# Reading a Minibinder Interface on an SRCR Domain Protein, One Replacement at a Time

## The target and the starting design

The target is an SRCR domain protein from an unclassified member of Caudoviricetes, the tailed bacteriophages; the sequence used may be one domain of a longer protein. The binder is an 84-residue helical minibinder. Every structure and every outcome below was computed by a structure prediction model that also scored the interface, and nothing has been tested at the bench.

Target sequence: MIELEDVEDEIIKLAIIGLLNHGYFMSVFDGEETTVEPCRDIDLITQALKTTDEDFLHCFNNLEGHCCVGWVRLVYGNSEWEVICDYTTNLDDQLNAAKELADMACEYYG

Starting design: SEERAEKILNEIIEVFKENGASEELIKELEEVDVKEPDASMQVHIIISKFLSENLNADLFNKLMPLFKQFRKAHKEVIRELESQ

This is the structural model for those sequences.
């Protein structure tokens, strides 16, 4: 049986993987400050999450971080499959795997 | 049916082996029972773990289509079991 707490983290990992595999560099903004500058380190990105009740994953085409080309808003404290709260629609394809896991989790637990 | 779901699962396992997945991850996949209602979620999570360890666009693009085929086959298995 899959642990519900693990599902939230796996959805987040798949979102980050999809974005990184597309070629983005990513920063983390926790609602108050940037906690991770643009990088491609999935461990660094994931370790920075959940210090507040929300995080924004900002996507960039380079390490300079000047032109955000998309973002994903993560919100904690709801159902685990609702963690991807909102995102810029140009990221639909990159987020598809994470959204599929979220849909399956909702069907199983909801 | 069940045979198709198992065939696709074995294809996913072979991709794991060919791409250096740990013995632990391969064992997790091999223990998945396609007749379990959460089998698709189990497989998806195991794939997620492997992809987080091996950030590789080619691997991602190979595994996700296989998973979609597996999910479709698994839904048929569950429908057949529920009609019995």

In the predicted complex, the binder used helices 3 and 4 and the loops beside them. Helix 3 carried the greasy center. Met41 lay against the target's Ile2, Ala105, Tyr108 and Tyr109, while Ile45 sat on Ile2, Glu10 and Leu101. His44 and Ser48 added hydrogen bonds, His44 to the backbone of the target's Ala97 and Ser48 to its Glu10. On helix 4, Phe60 covered the target's Ile17, Gly18 and Ala97. Further along, Phe67 rested on Glu100 and Met104, and Lys68 and Arg71 formed salt bridges with the target's acidic residues. Helix 1 had no lasting contact with the target.

Each design below is compared with the current lead, which at first is this starting design. A replacement is carried forward only if it outranks that lead.

## E18R

The first replacement was on helix 1 of the binder, where Glu18 became arginine. Glu18 had no steady contact with the target, so this tested a reversal of charge away from the interface.

The design was inferior by the score, and the starting design remained the current lead. Arg18 made no steady contact either. The one recorded difference was that the binder's Ser48 no longer packed against the target's Leu14. The contacts don't explain how a change on helix 1 would cause that.

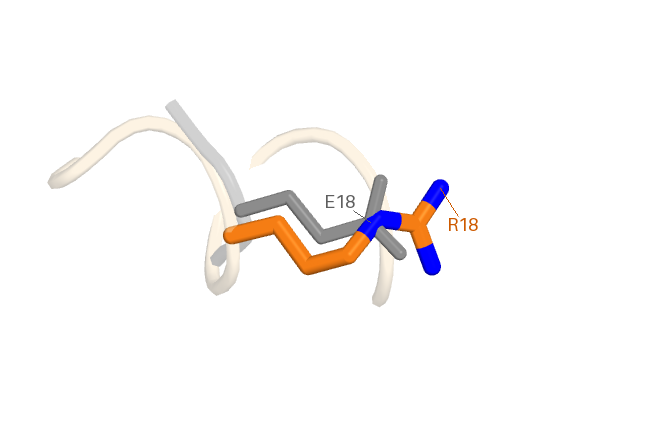
Close-up of E18R, with the old side chain in gray, the new one in orange and no target residue (blue) close enough to be drawn. Dashes in these pictures mark polar contacts in a single prediction; the discussion ignores those that don't recur across predictions.

## D38S

Asp38 lies in the loop before helix 3, where it packed against the target's Tyr108. Serine is smaller and carries no charge.

This design was expected to reduce affinity, so Asp38 stayed. Ser38 still touched Tyr108, but nearby the binder's Met41 exchanged its contact with the target's Ile2 for one with Leu4. One possible reason is that the shorter side chain covers Tyr108 less fully.

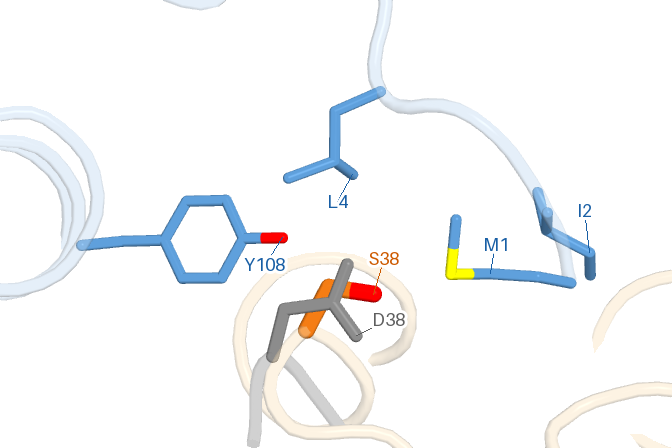
Close-up of D38S, with the target's Met1, Ile2, Leu4 and Tyr108.

## M41V

Met41, on helix 3, reached four target residues: Ile2, Ala105, Tyr108 and Tyr109. Valine is also hydrophobic, but it is shorter and branched.

The replacement was predicted to be severely damaging, and the lead did not change. The model could not place the binder with confidence, so there are no reliable new contacts to read. The loss may reflect reach, since valine is too short to fill the space that methionine spans.

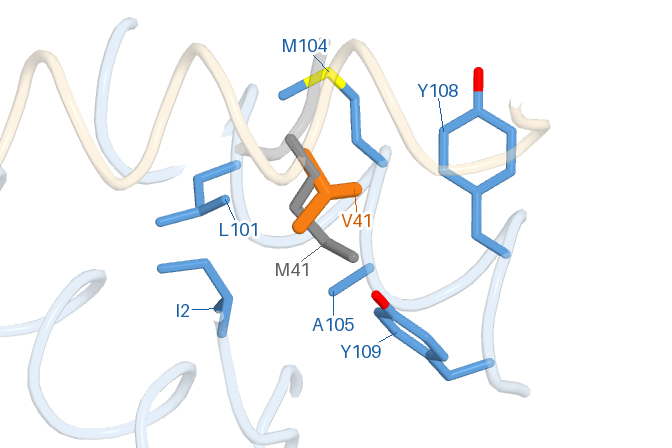
Close-up of M41V, with the target's Ile2, Leu101, Met104, Ala105, Tyr108 and Tyr109.

## S52F

Ser52 sits near the end of helix 3, where it made only marginal contact with the target's Ile17 and Ile42. Phenylalanine put a large aromatic ring in its place.

The design came out ahead in the prediction and became the current lead. Phe52 packed against the target's Lys13, Ile42 and Thr46. The likely gain is in buried surface, as a large hydrophobic side chain can cover an area that serine left mostly open.

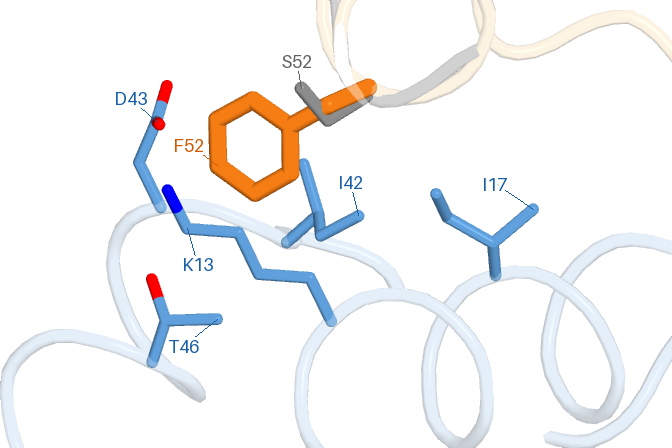
Close-up of S52F, with the target's Lys13, Ile17, Ile42, Asp43 and Thr46.

## F52L

The same position was then changed again, from the lead's Phe52 to leucine. This kept the hydrophobic character but removed the ring that had been lying on Lys13, Ile42 and Thr46.

By the score, this design was far inferior, and Phe52 was retained. Leu52 touched the target's Ile17 and Ile42 but lost Lys13 and Thr46. Elsewhere, Ser48 lost its hydrogen bond to the target's Glu10, and Leu55 lost its packing on Leu20. Being hydrophobic is apparently not enough here; the size of the aromatic side chain seems to matter too.

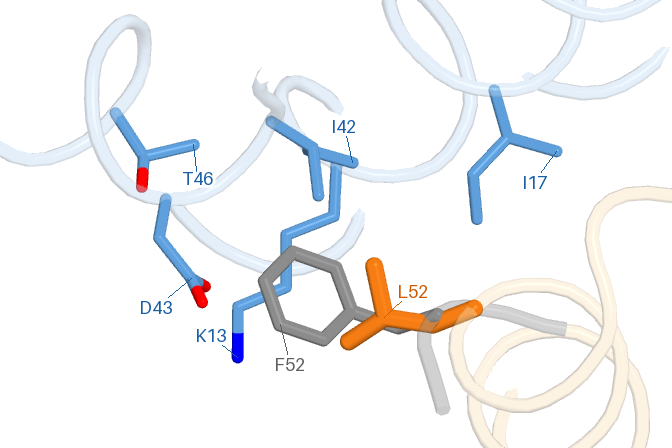
Close-up of F52L, with the target's Lys13, Ile17, Ile42, Asp43 and Thr46.

## F60Y

Phe60, on helix 4, packed on the target's Ile17, Gly18 and Ala97. Tyrosine keeps the ring and adds a hydroxyl group.

The replacement was predicted to be advantageous, and it joined S52F in the new lead. Tyr60 held on to Ile17 and Gly18 and exchanged Ala97 for Asn21. The backbone of the binder's Ala57 also gained a hydrogen bond to Asn21, while Met64 lost its contact with Ala97. A plausible reading is that tyrosine's polar group is more at ease than a plain ring beside the polar Asn21.

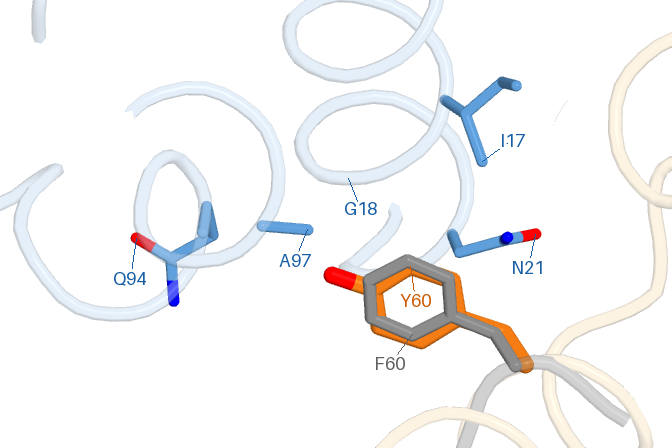
Close-up of F60Y, with the target's Ile17, Gly18, Asn21, Gln94 and Ala97.

## S40W

Ser40, at the start of helix 3, only grazed the target's Met104. Here, as at position 52, a small residue with little contact gave way to a large aromatic one, this time tryptophan.

The design fell far behind in the prediction and was set aside. No trustworthy placement of the binder came out of the model, so Trp40 has no contacts worth interpreting. Its bulk may simply be too much for the space at this point.

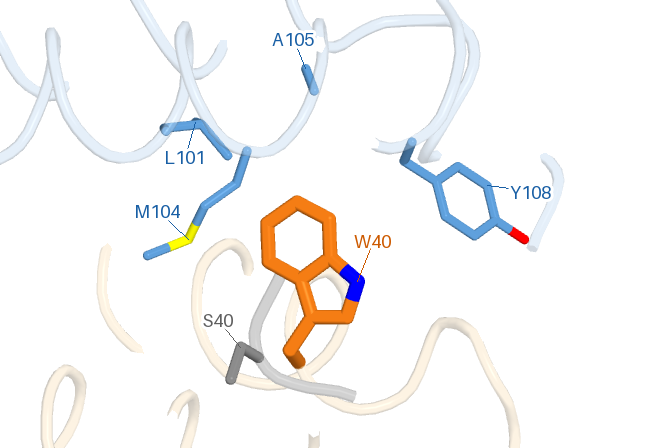
Close-up of S40W, with the target's Leu101, Met104, Ala105 and Tyr108.

## F67M

Phe67, on helix 4, rested on the target's Glu100 and Met104. Methionine is also hydrophobic, but it is slimmer and more flexible.

This design was superior by the score and became the current lead, now carrying S52F, F60Y and F67M. Met67 packed on the target's Ala97 instead of Glu100 and Met104. The surroundings shifted as well. Pro37 gained contact with Tyr108, and His44 formed a hydrogen bond to Glu100 while giving up its bond to the backbone of Ala97 and its packing on Ala97 and Leu14. Methionine's flexibility may let the two surfaces settle together better, though the contacts alone don't prove it.

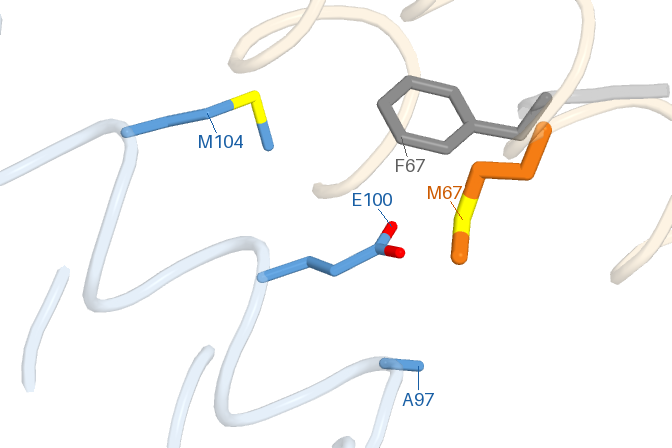
Close-up of F67M, with the target's Ala97, Glu100 and Met104.

## K7E

Lys7 is on helix 1 and, like Glu18, had no steady contact with the target. Glutamate reversed its charge.

The replacement was predicted to be tolerated, with a score about level with the lead's. As it offered no gain, Lys7 was kept. Glu7 made no steady contact either, which fits a position that lies away from the interface.

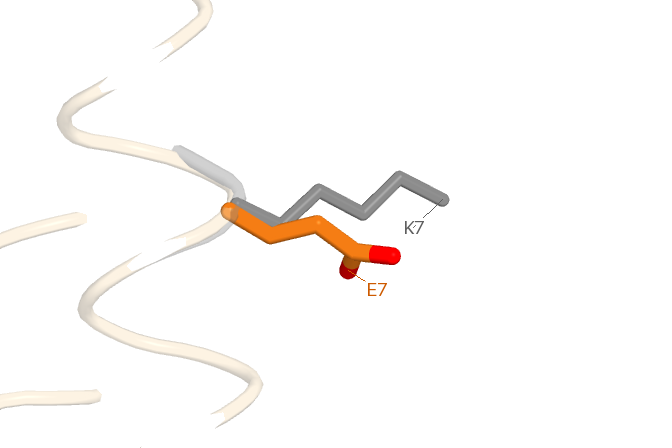
Close-up of K7E, with no target residue close enough to be drawn.

## I45K

Ile45, in the middle of helix 3, packed on the target's Ile2, Glu10 and Leu101. Lysine brought a long, positively charged side chain to a largely hydrophobic spot, though one with an acidic residue close by.

The design was expected to reduce affinity sharply, and Ile45 remained. Lys45 touched only Ile2, and no salt bridge with Glu10 appeared. Nearby, Met41 lost Leu101 and His44 lost its hydrogen bond to Glu100, while Asp38 and Gln42 moved onto Met1. The probable cause is the cost of placing a charge where a greasy side chain had been packed.

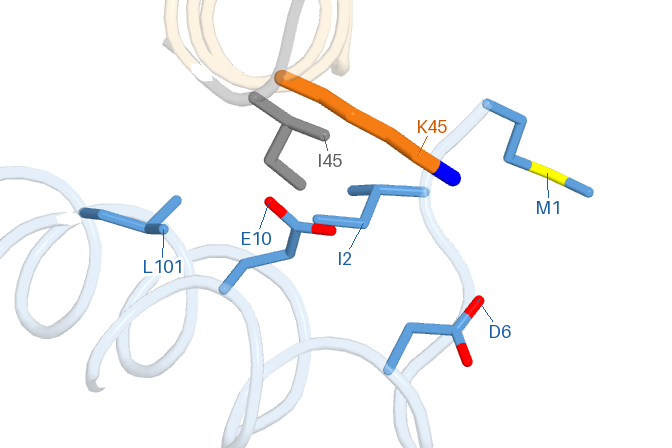
Close-up of I45K, with the target's Met1, Ile2, Asp6, Glu10 and Leu101.

## F52E

Position 52 came up once more, with the lead's Phe52 still lying on Lys13, Ile42 and Thr46. Glutamate could in principle pair with Lys13.

Even so, the design came out behind in the prediction, and phenylalanine stayed. Glu52 did form a salt bridge with Lys13, but it also sat near the like-charged Asp43 and lost Thr46. Ser48 lost its hydrogen bond to Glu10, and Met67 lost its packing on Ala97. The new charge pair probably did not make up for the lost aromatic surface and the repulsion from Asp43.

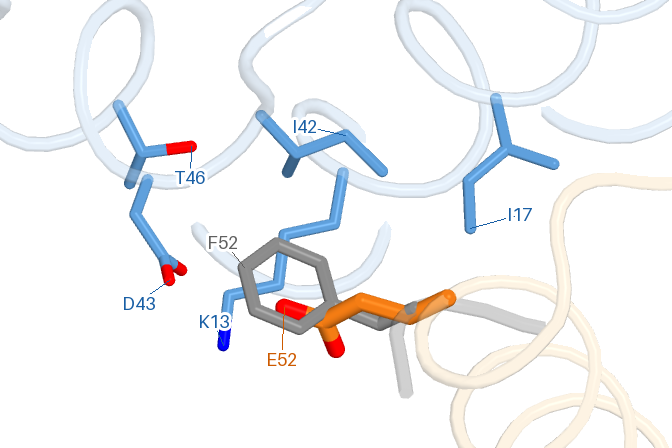
Close-up of F52E, with the target's Lys13, Ile17, Ile42, Asp43 and Thr46.

## R71Y

Arg71, on helix 4, formed a salt bridge with the target's Glu100 and packed on Met104. Tyrosine gave up the positive charge for an aromatic ring.

The score barely distinguished the two designs, so the replacement counts as tolerated and Arg71 was kept. Tyr71 packed on the same two residues, Glu100 and Met104, while Met41 lost its contact with Tyr109. Aromatic packing may roughly offset the lost salt bridge.

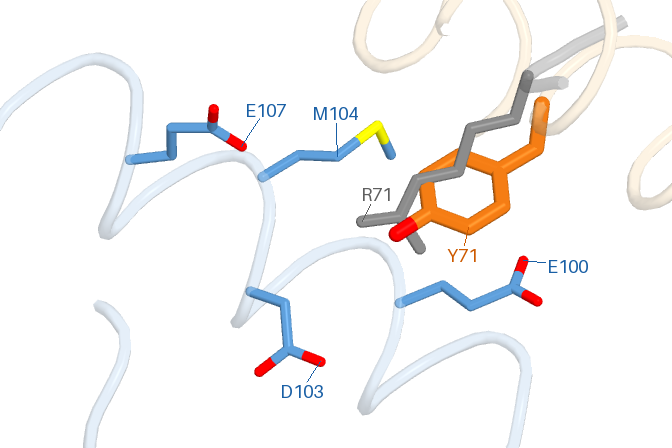
Close-up of R71Y, with the target's Glu100, Asp103, Met104 and Glu107.

## M41W

In the current lead, Met41 touched the target's Ile2, Leu101, Met104, Ala105, Tyr108 and Tyr109. Where valine had made this position smaller, tryptophan made it much larger.

The replacement was predicted to be strongly damaging, and Met41 stayed. Trp41 kept Ile2 and Leu101 and gained Val7, but it lost Met104, Ala105 and both tyrosines. The hydrogen bonds from His44 to Glu100 and from Ser48 to Glu10 disappeared too. The rigid double ring is probably too bulky for the space methionine occupies.

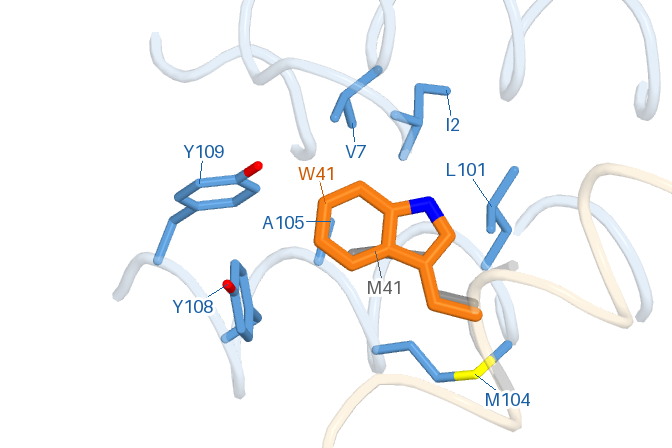
Close-up of M41W, with the target's Ile2, Val7, Leu101, Met104, Ala105, Tyr108 and Tyr109.

## M41F

Phenylalanine was next at the same position, replacing the same Met41 and its six contacts. It is aromatic like tryptophan, but smaller.

This design was inferior by the score, though by less than the tryptophan version, and the lead stood. Phe41 kept every contact except Ile2, which it exchanged for Val7. Around it, Pro37 lost Tyr108, Met67 lost Ala97, and His44 turned from Glu100 back to the backbone of Ala97. A stiff ring may fit this groove less well than methionine's flexible chain.

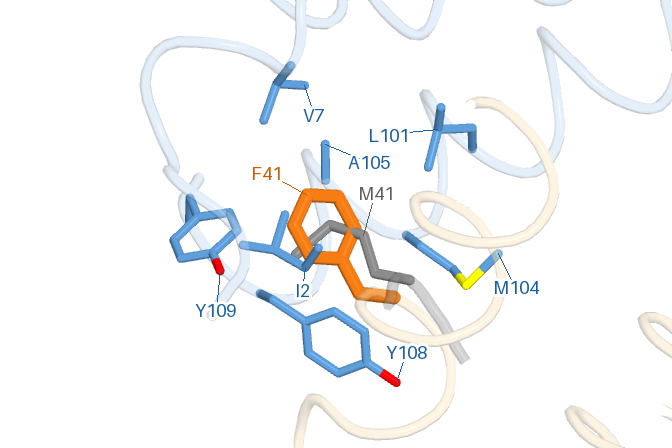
Close-up of M41F, with the target's Ile2, Val7, Leu101, Met104, Ala105, Tyr108 and Tyr109.

## S48P

Ser48, on helix 3, formed a hydrogen bond to the target's Glu10 and packed on Leu14. Proline cannot make that side-chain hydrogen bond, and it is usually a poor fit inside a helix.

The design dropped far behind in the prediction, and Ser48 was retained. Pro48 still packed on Leu14, but the bond to Glu10 was gone. Contacts farther off were lost as well, including the one between Ala57's backbone and Asn21. Both the missing hydrogen bond and a disturbed helix could contribute, and this design cannot separate them.

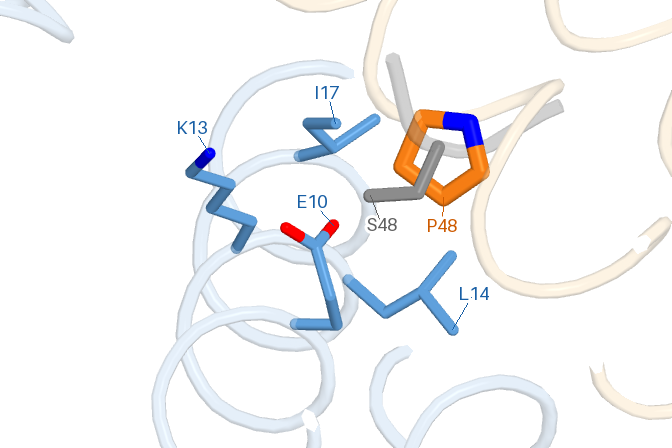
Close-up of S48P, with the target's Glu10, Lys13, Leu14 and Ile17.

## R71W

The last replacement returned to Arg71, with its salt bridge to Glu100 and its packing on Met104. Tryptophan offered a larger aromatic surface than tyrosine had.

Again the prediction showed no real difference, and Arg71 stayed in the lead. Trp71 packed on Glu100, Asp103 and Met104. As with tyrosine, broader packing may balance the loss of charge pairing.

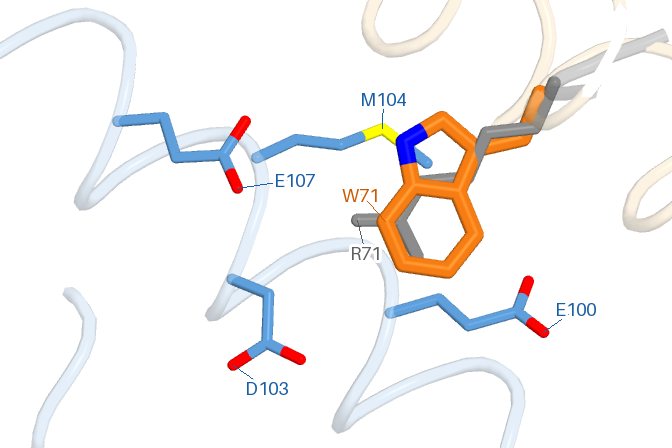
Close-up of R71W, with the target's Glu100, Asp103, Met104 and Glu107.

## The final design

The best design overall was the one that carried S52F, F60Y and F67M. By the score, it was far superior to the starting design.

Final design: SEERAEKILNEIIEVFKENGASEELIKELEEVDVKEPDASMQVHIIISKFLFENLNADLYNKLMPLMKQFRKAHKEVIRELESQ

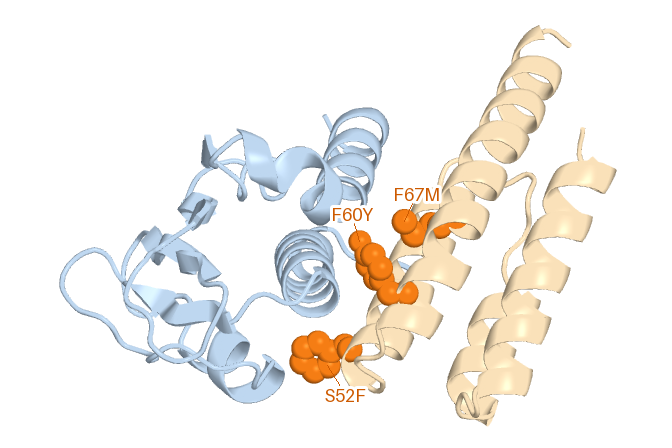
The whole final complex, with the target in pale blue, the binder in pale orange and the side chains that differ from the start as orange spheres.

## What this target wants from a binder

The predictions favor a hydrophobic core on helix 3, with selected polar contacts around it. Position 41 needs a long, flexible, greasy side chain to reach the target's Ile2, Leu101 and Tyr108; methionine outranked valine, phenylalanine and tryptophan. Position 45 should stay hydrophobic, as lysine was the only alternative tried and it fared very badly. At position 52, a large aromatic side chain is favored over Lys13, Ile42 and Thr46, since serine, leucine and glutamate all ranked lower.

On helix 4, tyrosine was preferred to phenylalanine at position 60, near Asn21, and methionine to phenylalanine at position 67, near Ala97. Position 71 is more forgiving: arginine, tyrosine and tryptophan scored about equally beside Glu100 and Met104.

Some choices are best avoided. Proline at position 48 costs the hydrogen bond to Glu10, and tryptophan at position 40 appears too large. Aspartate was favored over serine at position 38, by Tyr108. Helix 1 lies away from the target but is not free of risk: position 7 accepted a reversed charge, while position 18 did not, for reasons the contacts leave open.